# Side-chain substitutions in a minibinder against endoribonuclease YbeY

Target, bacterial endoribonuclease YbeY: MKPIVNQVIAEPFQPLLHSFPFEPVVQAVLAQQGINKQVELSIVIDDDDYLRQLNLDYRGIDASTDVLSFPSNELDPDSNAEYIGDIIISYPTALRQAENSGHHVNNEITLLITHGVLHLLGYDHATPDEKDRMWKAQSEILKSLSCDLGRVPGEEADLG

Starting minibinder, 63 residues: MEFITKDEFRERMRRGGPRVRILKAYRFESGRWLVFFVMDGEFLQSVISEADYRRLVEVAESQ

Folding the sequences together gives this model.
Amino acid sequence: MKPIVNQVIAEPFQPLLHSFPFEPVVQAVLAQQGINKQVELSIVIDDDDYLRQLNLDYRGIDASTDVLSFPSNELDPDSNAEYIGDIIISYPTALRQAENSGHHVNNEITLLITHGVLHLLGYDHATPDEKDRMWKAQSEILKSLSCDLGRVPGEEADLG
Amino acid sequence: MEFITKDEFRERMRRGGPRVRILKAYRFESGRWLVFFVMDGEFLQSVISEADYRRLVEVAESQ
Repeated sequence: MKPIVNQVIAEPFQPLLHSFPFEPVVQAVLAQQGINKQVELSIVIDDDDYLRQLNLDYRGIDASTDVLSFPSNELDPDSNAEYIGDIIISYPTALRQAENSGHHVNNEITLLITHGVLHLLGYDHATPDEKDRMWKAQSEILKSLSCDLGRVPGEEADLG
Repeated sequence: MEFITKDEFRERMRRGGPRVRILKAYRFESGRWLVFFVMDGEFLQSVISEADYRRLVEVAESQ
């Protein structure tokens, strides 16, 4: 089943991401996780100021971040799809992280979406065992997408 | 922060008189809206219909 991905890209970033494969990335995560039901989510691409404001308002942290994930469990009675939540990404932060690591920003966004969808599916990284399981899933997904990173994908405070 | 279902959103709006401030709203191609808002002092998030979004805006602007 193909996911329903509601993509909302802030105007300055639309020309940079017009051909980015949002649905295939999400589908790769769902397939690796063995999810066979129809799911729906949103992916928003916005700027540092908005993510900083959301981080402050909703998490109490006055700092910019690369990605925020807002899980939900709403079932729409008029739809067979399960809405699993929202992923909000800062394009400028993703760009800086990609440049610092030596890979293209599209690979960074692929990583952030992968990480975000795993969080919406209930993954966490609070303990070493949780980190190991999430990291293994992430690595398999990124490999299936041929997504090359200039750094070891991993646990940084900036991955929400 | 708390996600509320569209049914819970409608119930709170129907009871009348909520105090609302919209923080950010994103329109999907489907015509539905992802909304981040404050209602009666609570930071909330919901995905709602175009009609429900217009109602939310009307209440916020009447404040």

The site on YbeY spanned a strand surface (including Asn6, Val8, Glu40, Ser42, Val44, Asp46, Asp86 and Ile88), a helical patch (Tyr50, Leu54, Asp57 and Tyr58), and the stretch from Phe70 to Tyr83. The binder faced it with three strands and its N-terminal loop. All structures and outcomes here were computed, and no binding was measured in the laboratory. Substitutions refer to the binder, and each trial was compared with the current lead, initially the starting design.

Trial 1. F3Y and R27K were made together. Phe3, in the N-terminal loop, lay against target Ser72 and Glu74, while Arg27, in the first strand, only grazed target Val8. The predicted effect was positive, and both substitutions were carried forward. Tyr3 kept the old contacts and reached target Tyr83, while Lys27 remained marginal. A ring with a hydroxyl plausibly suited this partly polar surface, although neither change was tested alone.

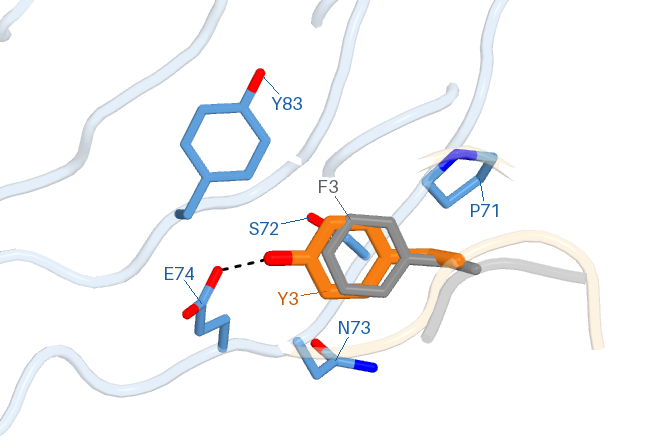
F3Y near target Ser72, Glu74 and Tyr83, with the old side chain gray, the new one orange and target residues blue. Throughout, dashed lines are the polar contacts of just the one model drawn; the text counts only contacts that most of the models share.

Trial 2. K6N removed a lysine in the binder's first helix that formed a salt bridge with target Asp76. F28H replaced a first-strand ring resting on target Asn6, Val8 and Ser42. The predicted effect was strongly negative, and the binder could not be placed reliably. A smaller, more polar histidine may have covered Val8 poorly, but the lost charge could also have contributed.

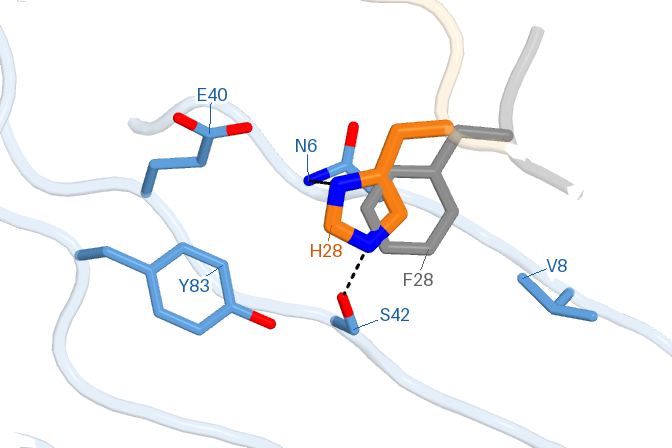
F28H beside target Asn6, Val8 and Ser42.

Trial 3. L34V shortened a second-strand side chain that pressed against target Asp86. This had a large negative predicted effect. Val34 only brushed target Tyr83 and Asp86. Binder Phe36 lost target Ile88 and binder Gln45 lost target Phe70, although binder Tyr26 gained a hydrogen bond to target Tyr50. Leucine's extra reach apparently supported the packing of its neighbours.

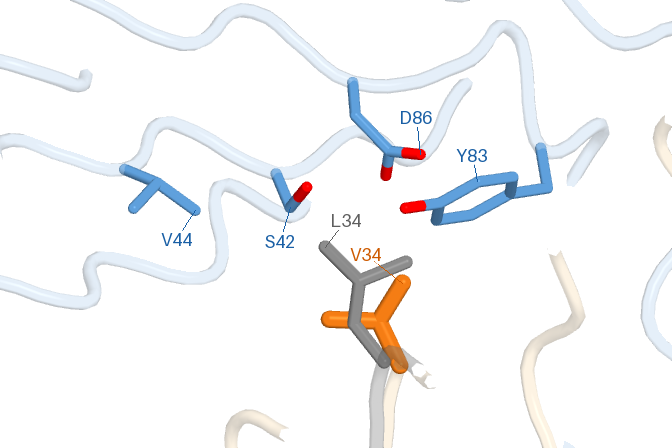
L34V with target Ser42, Val44, Tyr83 and Asp86.

Trial 4. F43Q put a polar amide in the third strand, where phenylalanine had contacted target Asp57 and Tyr58. The predicted effect was sharply negative, with no dependable model of the complex. A flexible, polar side chain was probably a poor partner for the Tyr58 ring.

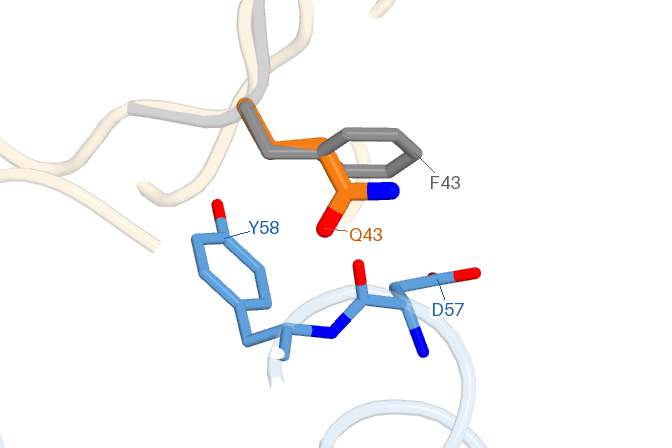
F43Q, superimposed on the lead's pose, beside target Asp57 and Tyr58.

Trial 5. F36M and L44V were combined. Phe36, in the second strand, sat among target Leu54, Tyr58, Phe70 and Ile88, and the backbone of third-strand Leu44 formed a hydrogen bond to target Tyr58. The predicted effect was heavily negative. Met36 kept the other hydrophobic partners but lost Tyr58, and Val44 made no steady contact. Binder Leu23, Phe37 and Phe43 also parted from Tyr58, suggesting that one or both changes had disturbed the whole arrangement around that ring.

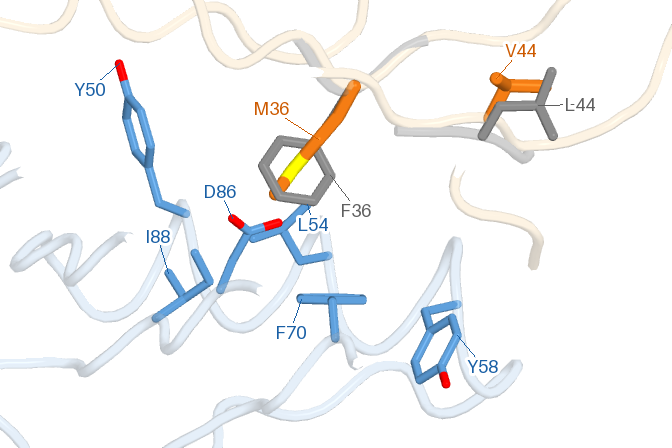
F36M and L44V with target Leu54, Tyr58, Phe70 and Ile88.

Trial 6. K6Y was paired with L44V, altering the residues that held the salt bridge to target Asp76 and a backbone hydrogen bond to target Tyr58. The predicted effect was negative. Tyr6 merely skimmed target Glu74, Val44 again lacked a stable contact, and binder Leu23, Phe36 and Phe37 lost Tyr58. Because both L44V variants loosened this region, valine's branching close to the backbone may have shifted the strand.

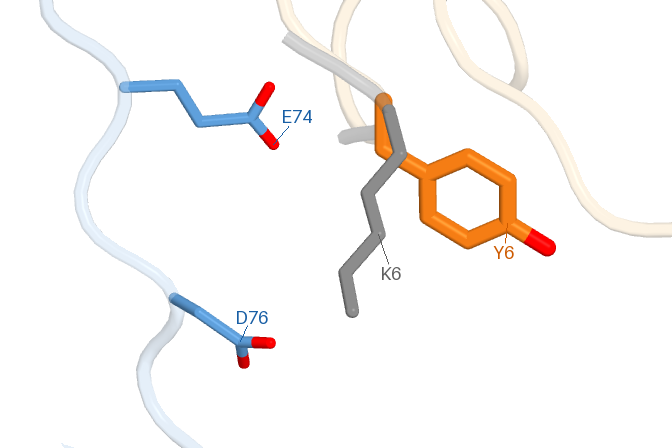
K6Y near target Glu74 and Asp76.

Trial 7. Y26M replaced a first-strand tyrosine that covered target Val8 and Val44 and hydrogen-bonded to Asp46. R32A removed the second-strand arginine paired with target Glu40. Together they had a strongly negative predicted effect, leaving the binding position uncertain. Methionine had no hydroxyl and alanine no charge, so two polar anchors were presumably lost at once, in unknown shares.

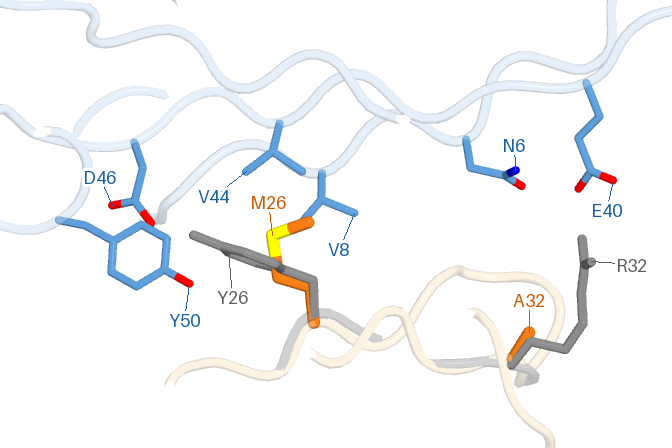
Y26M and R32A, superimposed on the lead's pose, with target Val8, Glu40, Val44 and Asp46.

Trial 8. F43P exchanged the aromatic ring lying against target Asp57 and Tyr58 for proline. The predicted effect was positive, and this variant became the current lead. Pro43 touched only Tyr58, while binder Glu2 gained packing with target Phe70 and binder Lys6 formed a salt bridge with target Glu74. A compact side chain that, unlike glutamine, remained nonpolar may have let the binder settle more comfortably.

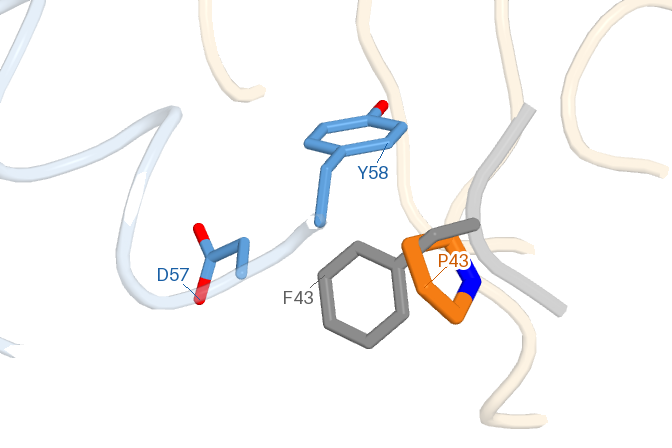
F43P beside target Asp57 and Tyr58.

Trial 9. F36Y added a hydroxyl to the ring enclosed by target Leu54, Tyr58, Phe70 and Ile88. Its predicted effect was severely negative, and no credible bound arrangement emerged. The pocket probably lacked either the room or a hydrogen-bond partner for a buried hydroxyl.

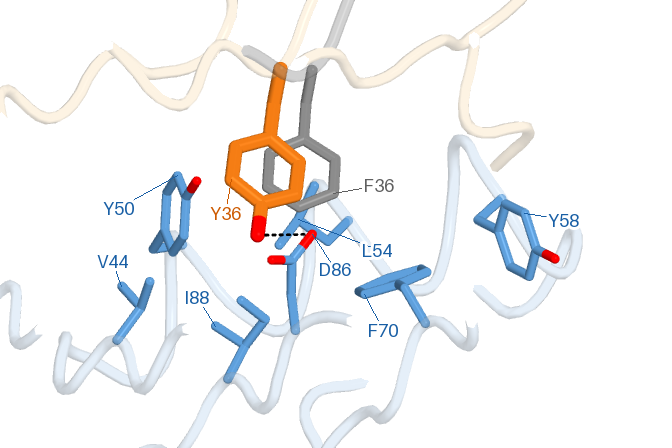
F36Y among target Leu54, Tyr58, Phe70 and Ile88.

Trial 10. K27Q changed a residue at the fringe of target Val8, and P43V replaced the proline against target Tyr58. The predicted effect was essentially neutral, so the current lead was retained. Gln27 stayed peripheral and Val43 still met Tyr58, though binder Lys6 lost its salt bridge to target Glu74. Position 43 seemed to favor a small nonpolar residue rather than proline specifically.

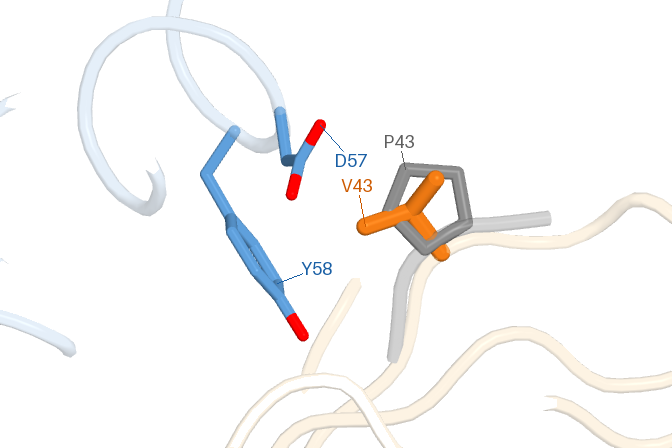
P43V beside target Asp57 and Tyr58.

Trial 11. R32H altered only the arginine that formed a salt bridge with target Glu40. The predicted effect was markedly negative, and the complex could not be modelled with confidence. Histidine is shorter and mostly uncharged at neutral pH, so it probably could not maintain the ion pair. This also suggested that R32A could have accounted for much of the loss in trial 7.

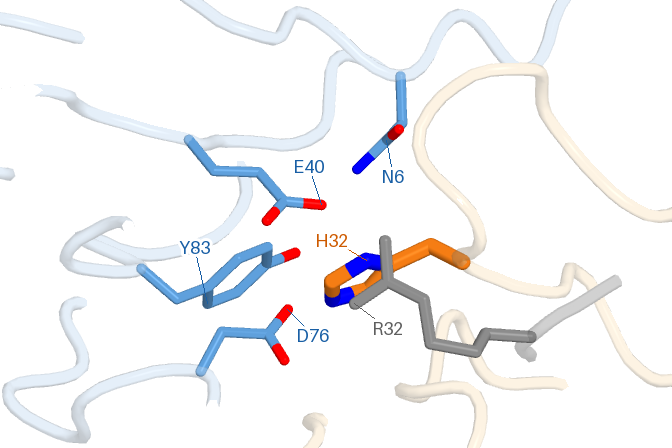
R32H with target Asn6, Glu40 and Tyr83.

Trial 12. Y3R replaced the tyrosine that lay on target Ser72 and Glu74 and by now hydrogen-bonded to the latter. V47Y enlarged a third-strand residue touching target Tyr83. The predicted effect was strongly negative. Arg3 nevertheless formed salt bridges with target Glu74 and Asp86, and Tyr47 hydrogen-bonded to target Asn6 and Glu40. Elsewhere, binder Glu2 lost target Arg59 and Phe70, and binder Leu23 lost target Tyr58. The new interactions may have drawn the binder away from the helical patch.

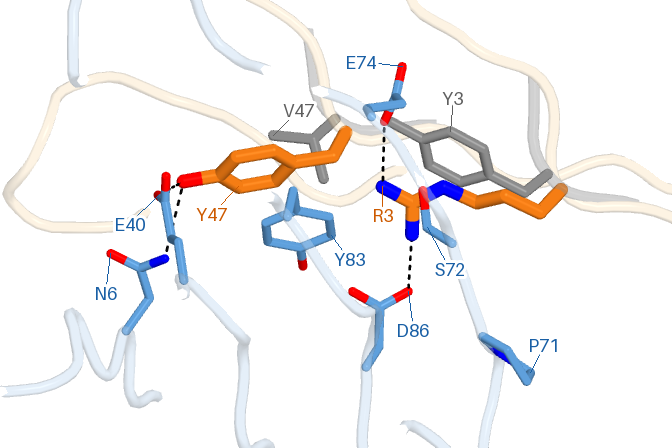
Y3R and V47Y with target Asn6, Glu40, Glu74, Tyr83 and Asp86.

Trial 13. L23I reshaped a first-strand residue contacting target Asp57 and Tyr58, while F36Q placed an amide among target Leu54, Tyr58, Phe70 and Ile88. The pair had a large negative predicted effect and yielded no trustworthy pose. Burying glutamine in a hydrophobic pocket was the likelier cause, though isoleucine's part remained unknown.

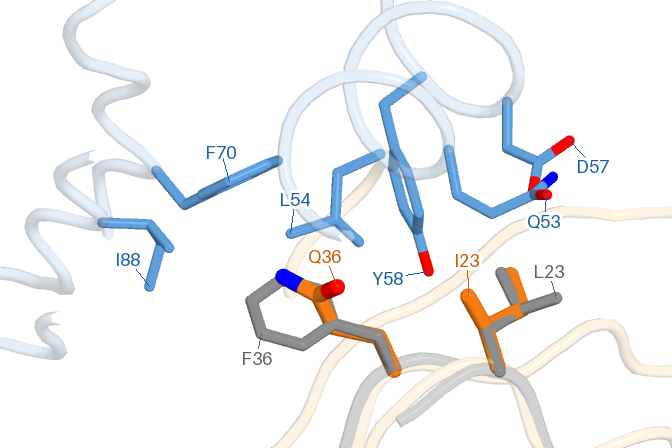
F36Q and L23I, superimposed on the lead's pose, with target Leu54, Asp57, Tyr58, Phe70 and Ile88.

Trial 14. E2K reversed the charge of a loop residue that touched target Tyr58 and Phe70 and formed a salt bridge with Arg59. Y3P removed the ring and hydroxyl engaging target Ser72 and Glu74. The predicted effect was steeply negative. Lys2 found no lasting partner and Pro3 kept only Ser72. Binder Met1 reached target Tyr58, but binder Lys6 lost Glu74. Repulsion from Arg59 and a loop stiffened by proline were both plausible causes.

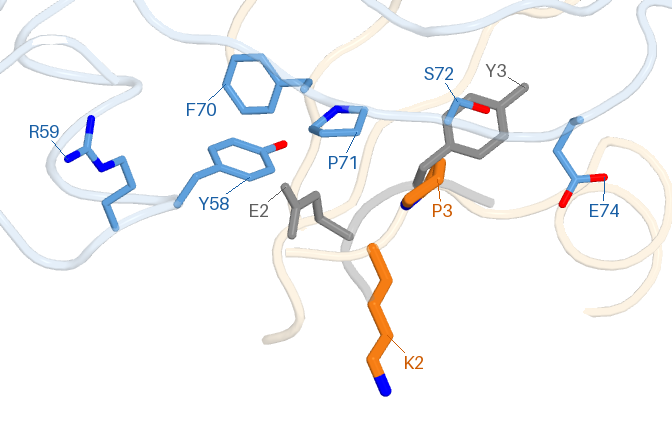
Y3P and E2K with target Tyr58, Arg59, Phe70, Ser72 and Glu74.

Trial 15. L23F and L34F introduced rings where leucines had met target Asp57 and Tyr58, and target Asp86, respectively. The predicted effect was strongly negative, with the binder's placement unresolved. Crowding was a reasonable explanation. Taken with L34V, this hinted at a narrow size preference at position 34, although Phe23 could have been responsible instead.

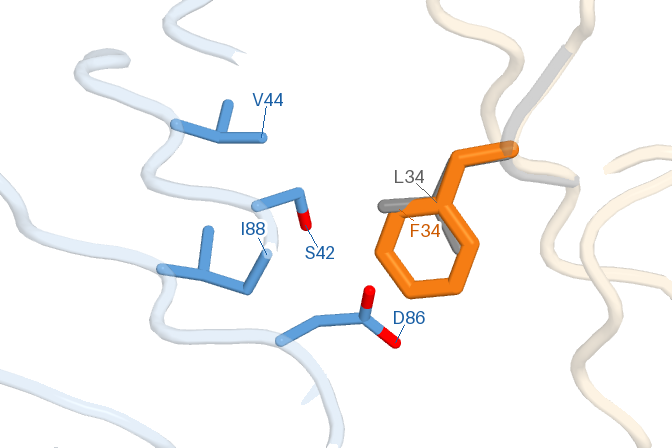
L34F, superimposed on the lead's pose, with target Ser42, Val44, Asp86 and Ile88.

Trial 16. F28Y and F36W enlarged two rings, the first on target Asn6, Val8 and Ser42, and the second in the pocket of target Leu54, Tyr58, Phe70 and Ile88. Their predicted effect was deeply negative, and no reliable complex was obtained. Tryptophan probably overfilled a pocket that had also accommodated tyrosine poorly, so little could be concluded about Tyr28.

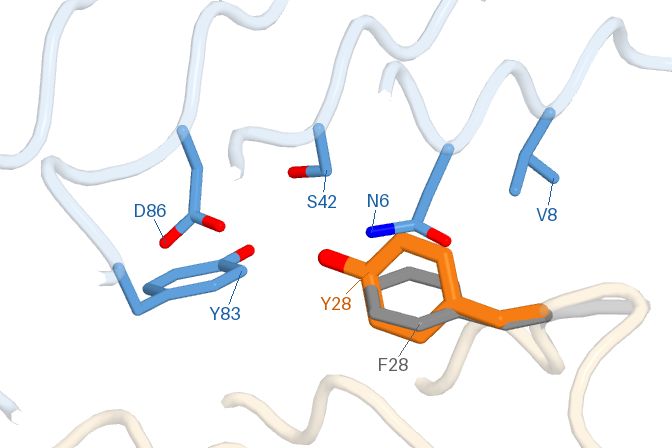
F28Y, superimposed on the lead's pose, beside target Asn6, Val8 and Ser42.

Trial 17. E2L put a hydrophobic residue in place of the glutamate that touched target Tyr58 and Phe70 and paired with Arg59. The predicted effect was sharply negative. Leu2 kept both aromatic contacts, but the Arg59 salt bridge disappeared, as did that between binder Lys6 and target Glu74. The latter had been lost harmlessly in trial 10, so the likelier inference was that this position beside Arg59 preferred a polar side chain.

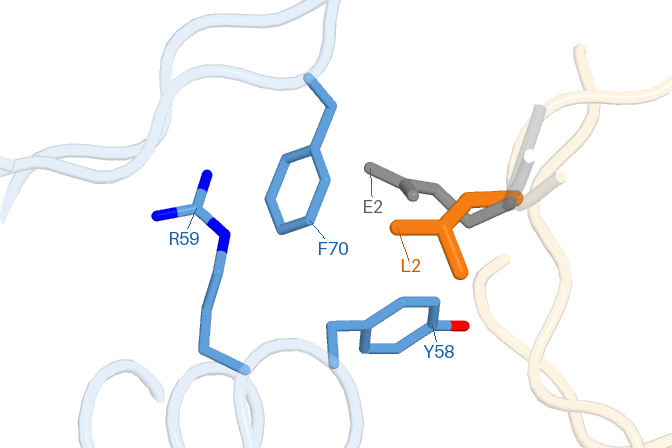
E2L with target Tyr58, Arg59 and Phe70.

Trial 18. E2N replaced the same glutamate, next to target Tyr58, Arg59 and Phe70, with a neutral amide. Q45R lengthened a third-strand residue that hydrogen-bonded to target Asp86 and made it positively charged. The predicted effect was positive, and both substitutions entered the current lead. Asn2 touched only Tyr58. Arg45 formed a salt bridge with Asp86, lay against Phe70, and hydrogen-bonded to Ser72 and the backbone of Phe70 and Pro71, all on the target. This network probably drove the gain, though it was not isolated, and the Arg59 salt bridge was evidently dispensable in this combination.

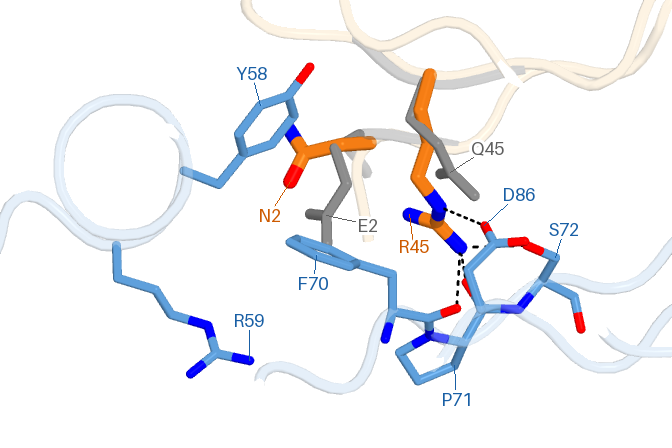
Q45R and E2N with target Tyr58, Arg59, Phe70, Pro71, Ser72 and Asp86.

The best design overall came from trial 18 and carried E2N, F3Y, R27K, F43P and Q45R. Its interface was modelled with confidence, and its predicted binding was far better than that of the starting design.

Final minibinder: MNYITKDEFRERMRRGGPRVRILKAYKFESGRWLVFFVMDGEPLRSVISEADYRRLVEVAESQ

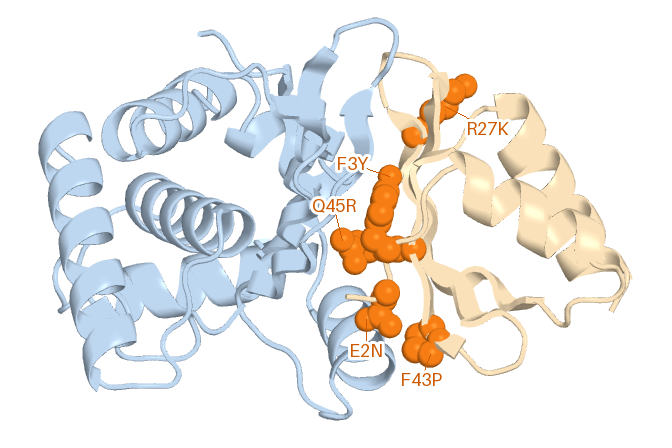
The final complex, with the target pale blue, the binder pale orange and the side chains that differ from the start as orange spheres.

The predictions favored a closely fitted hydrophobic core on YbeY. Binder position 36 called for phenylalanine in the pocket of target Leu54, Tyr58, Phe70 and Ile88, with leucine nearby at 34. Target Tyr58 was best served by a small nonpolar residue at 43, leucine at 23, and intact backbone hydrogen bonds from Phe37 and Leu44. Binder Tyr26 and Phe28 covered the strand surface around target Val8, though neither was varied alone.

Around this core, the predictions favored arginine at 32 for target Glu40, arginine at 45 for target Asp86 and the Phe70 to Ser72 segment, tyrosine at 3 for target Glu74, and glutamate or asparagine at 2. They argued against polar or bulkier residues at 36, valine at 34 or 44, glutamine at 43, leucine at 2, loss of the charge at 32, and new polar contacts gained at the expense of the packing around target Tyr58.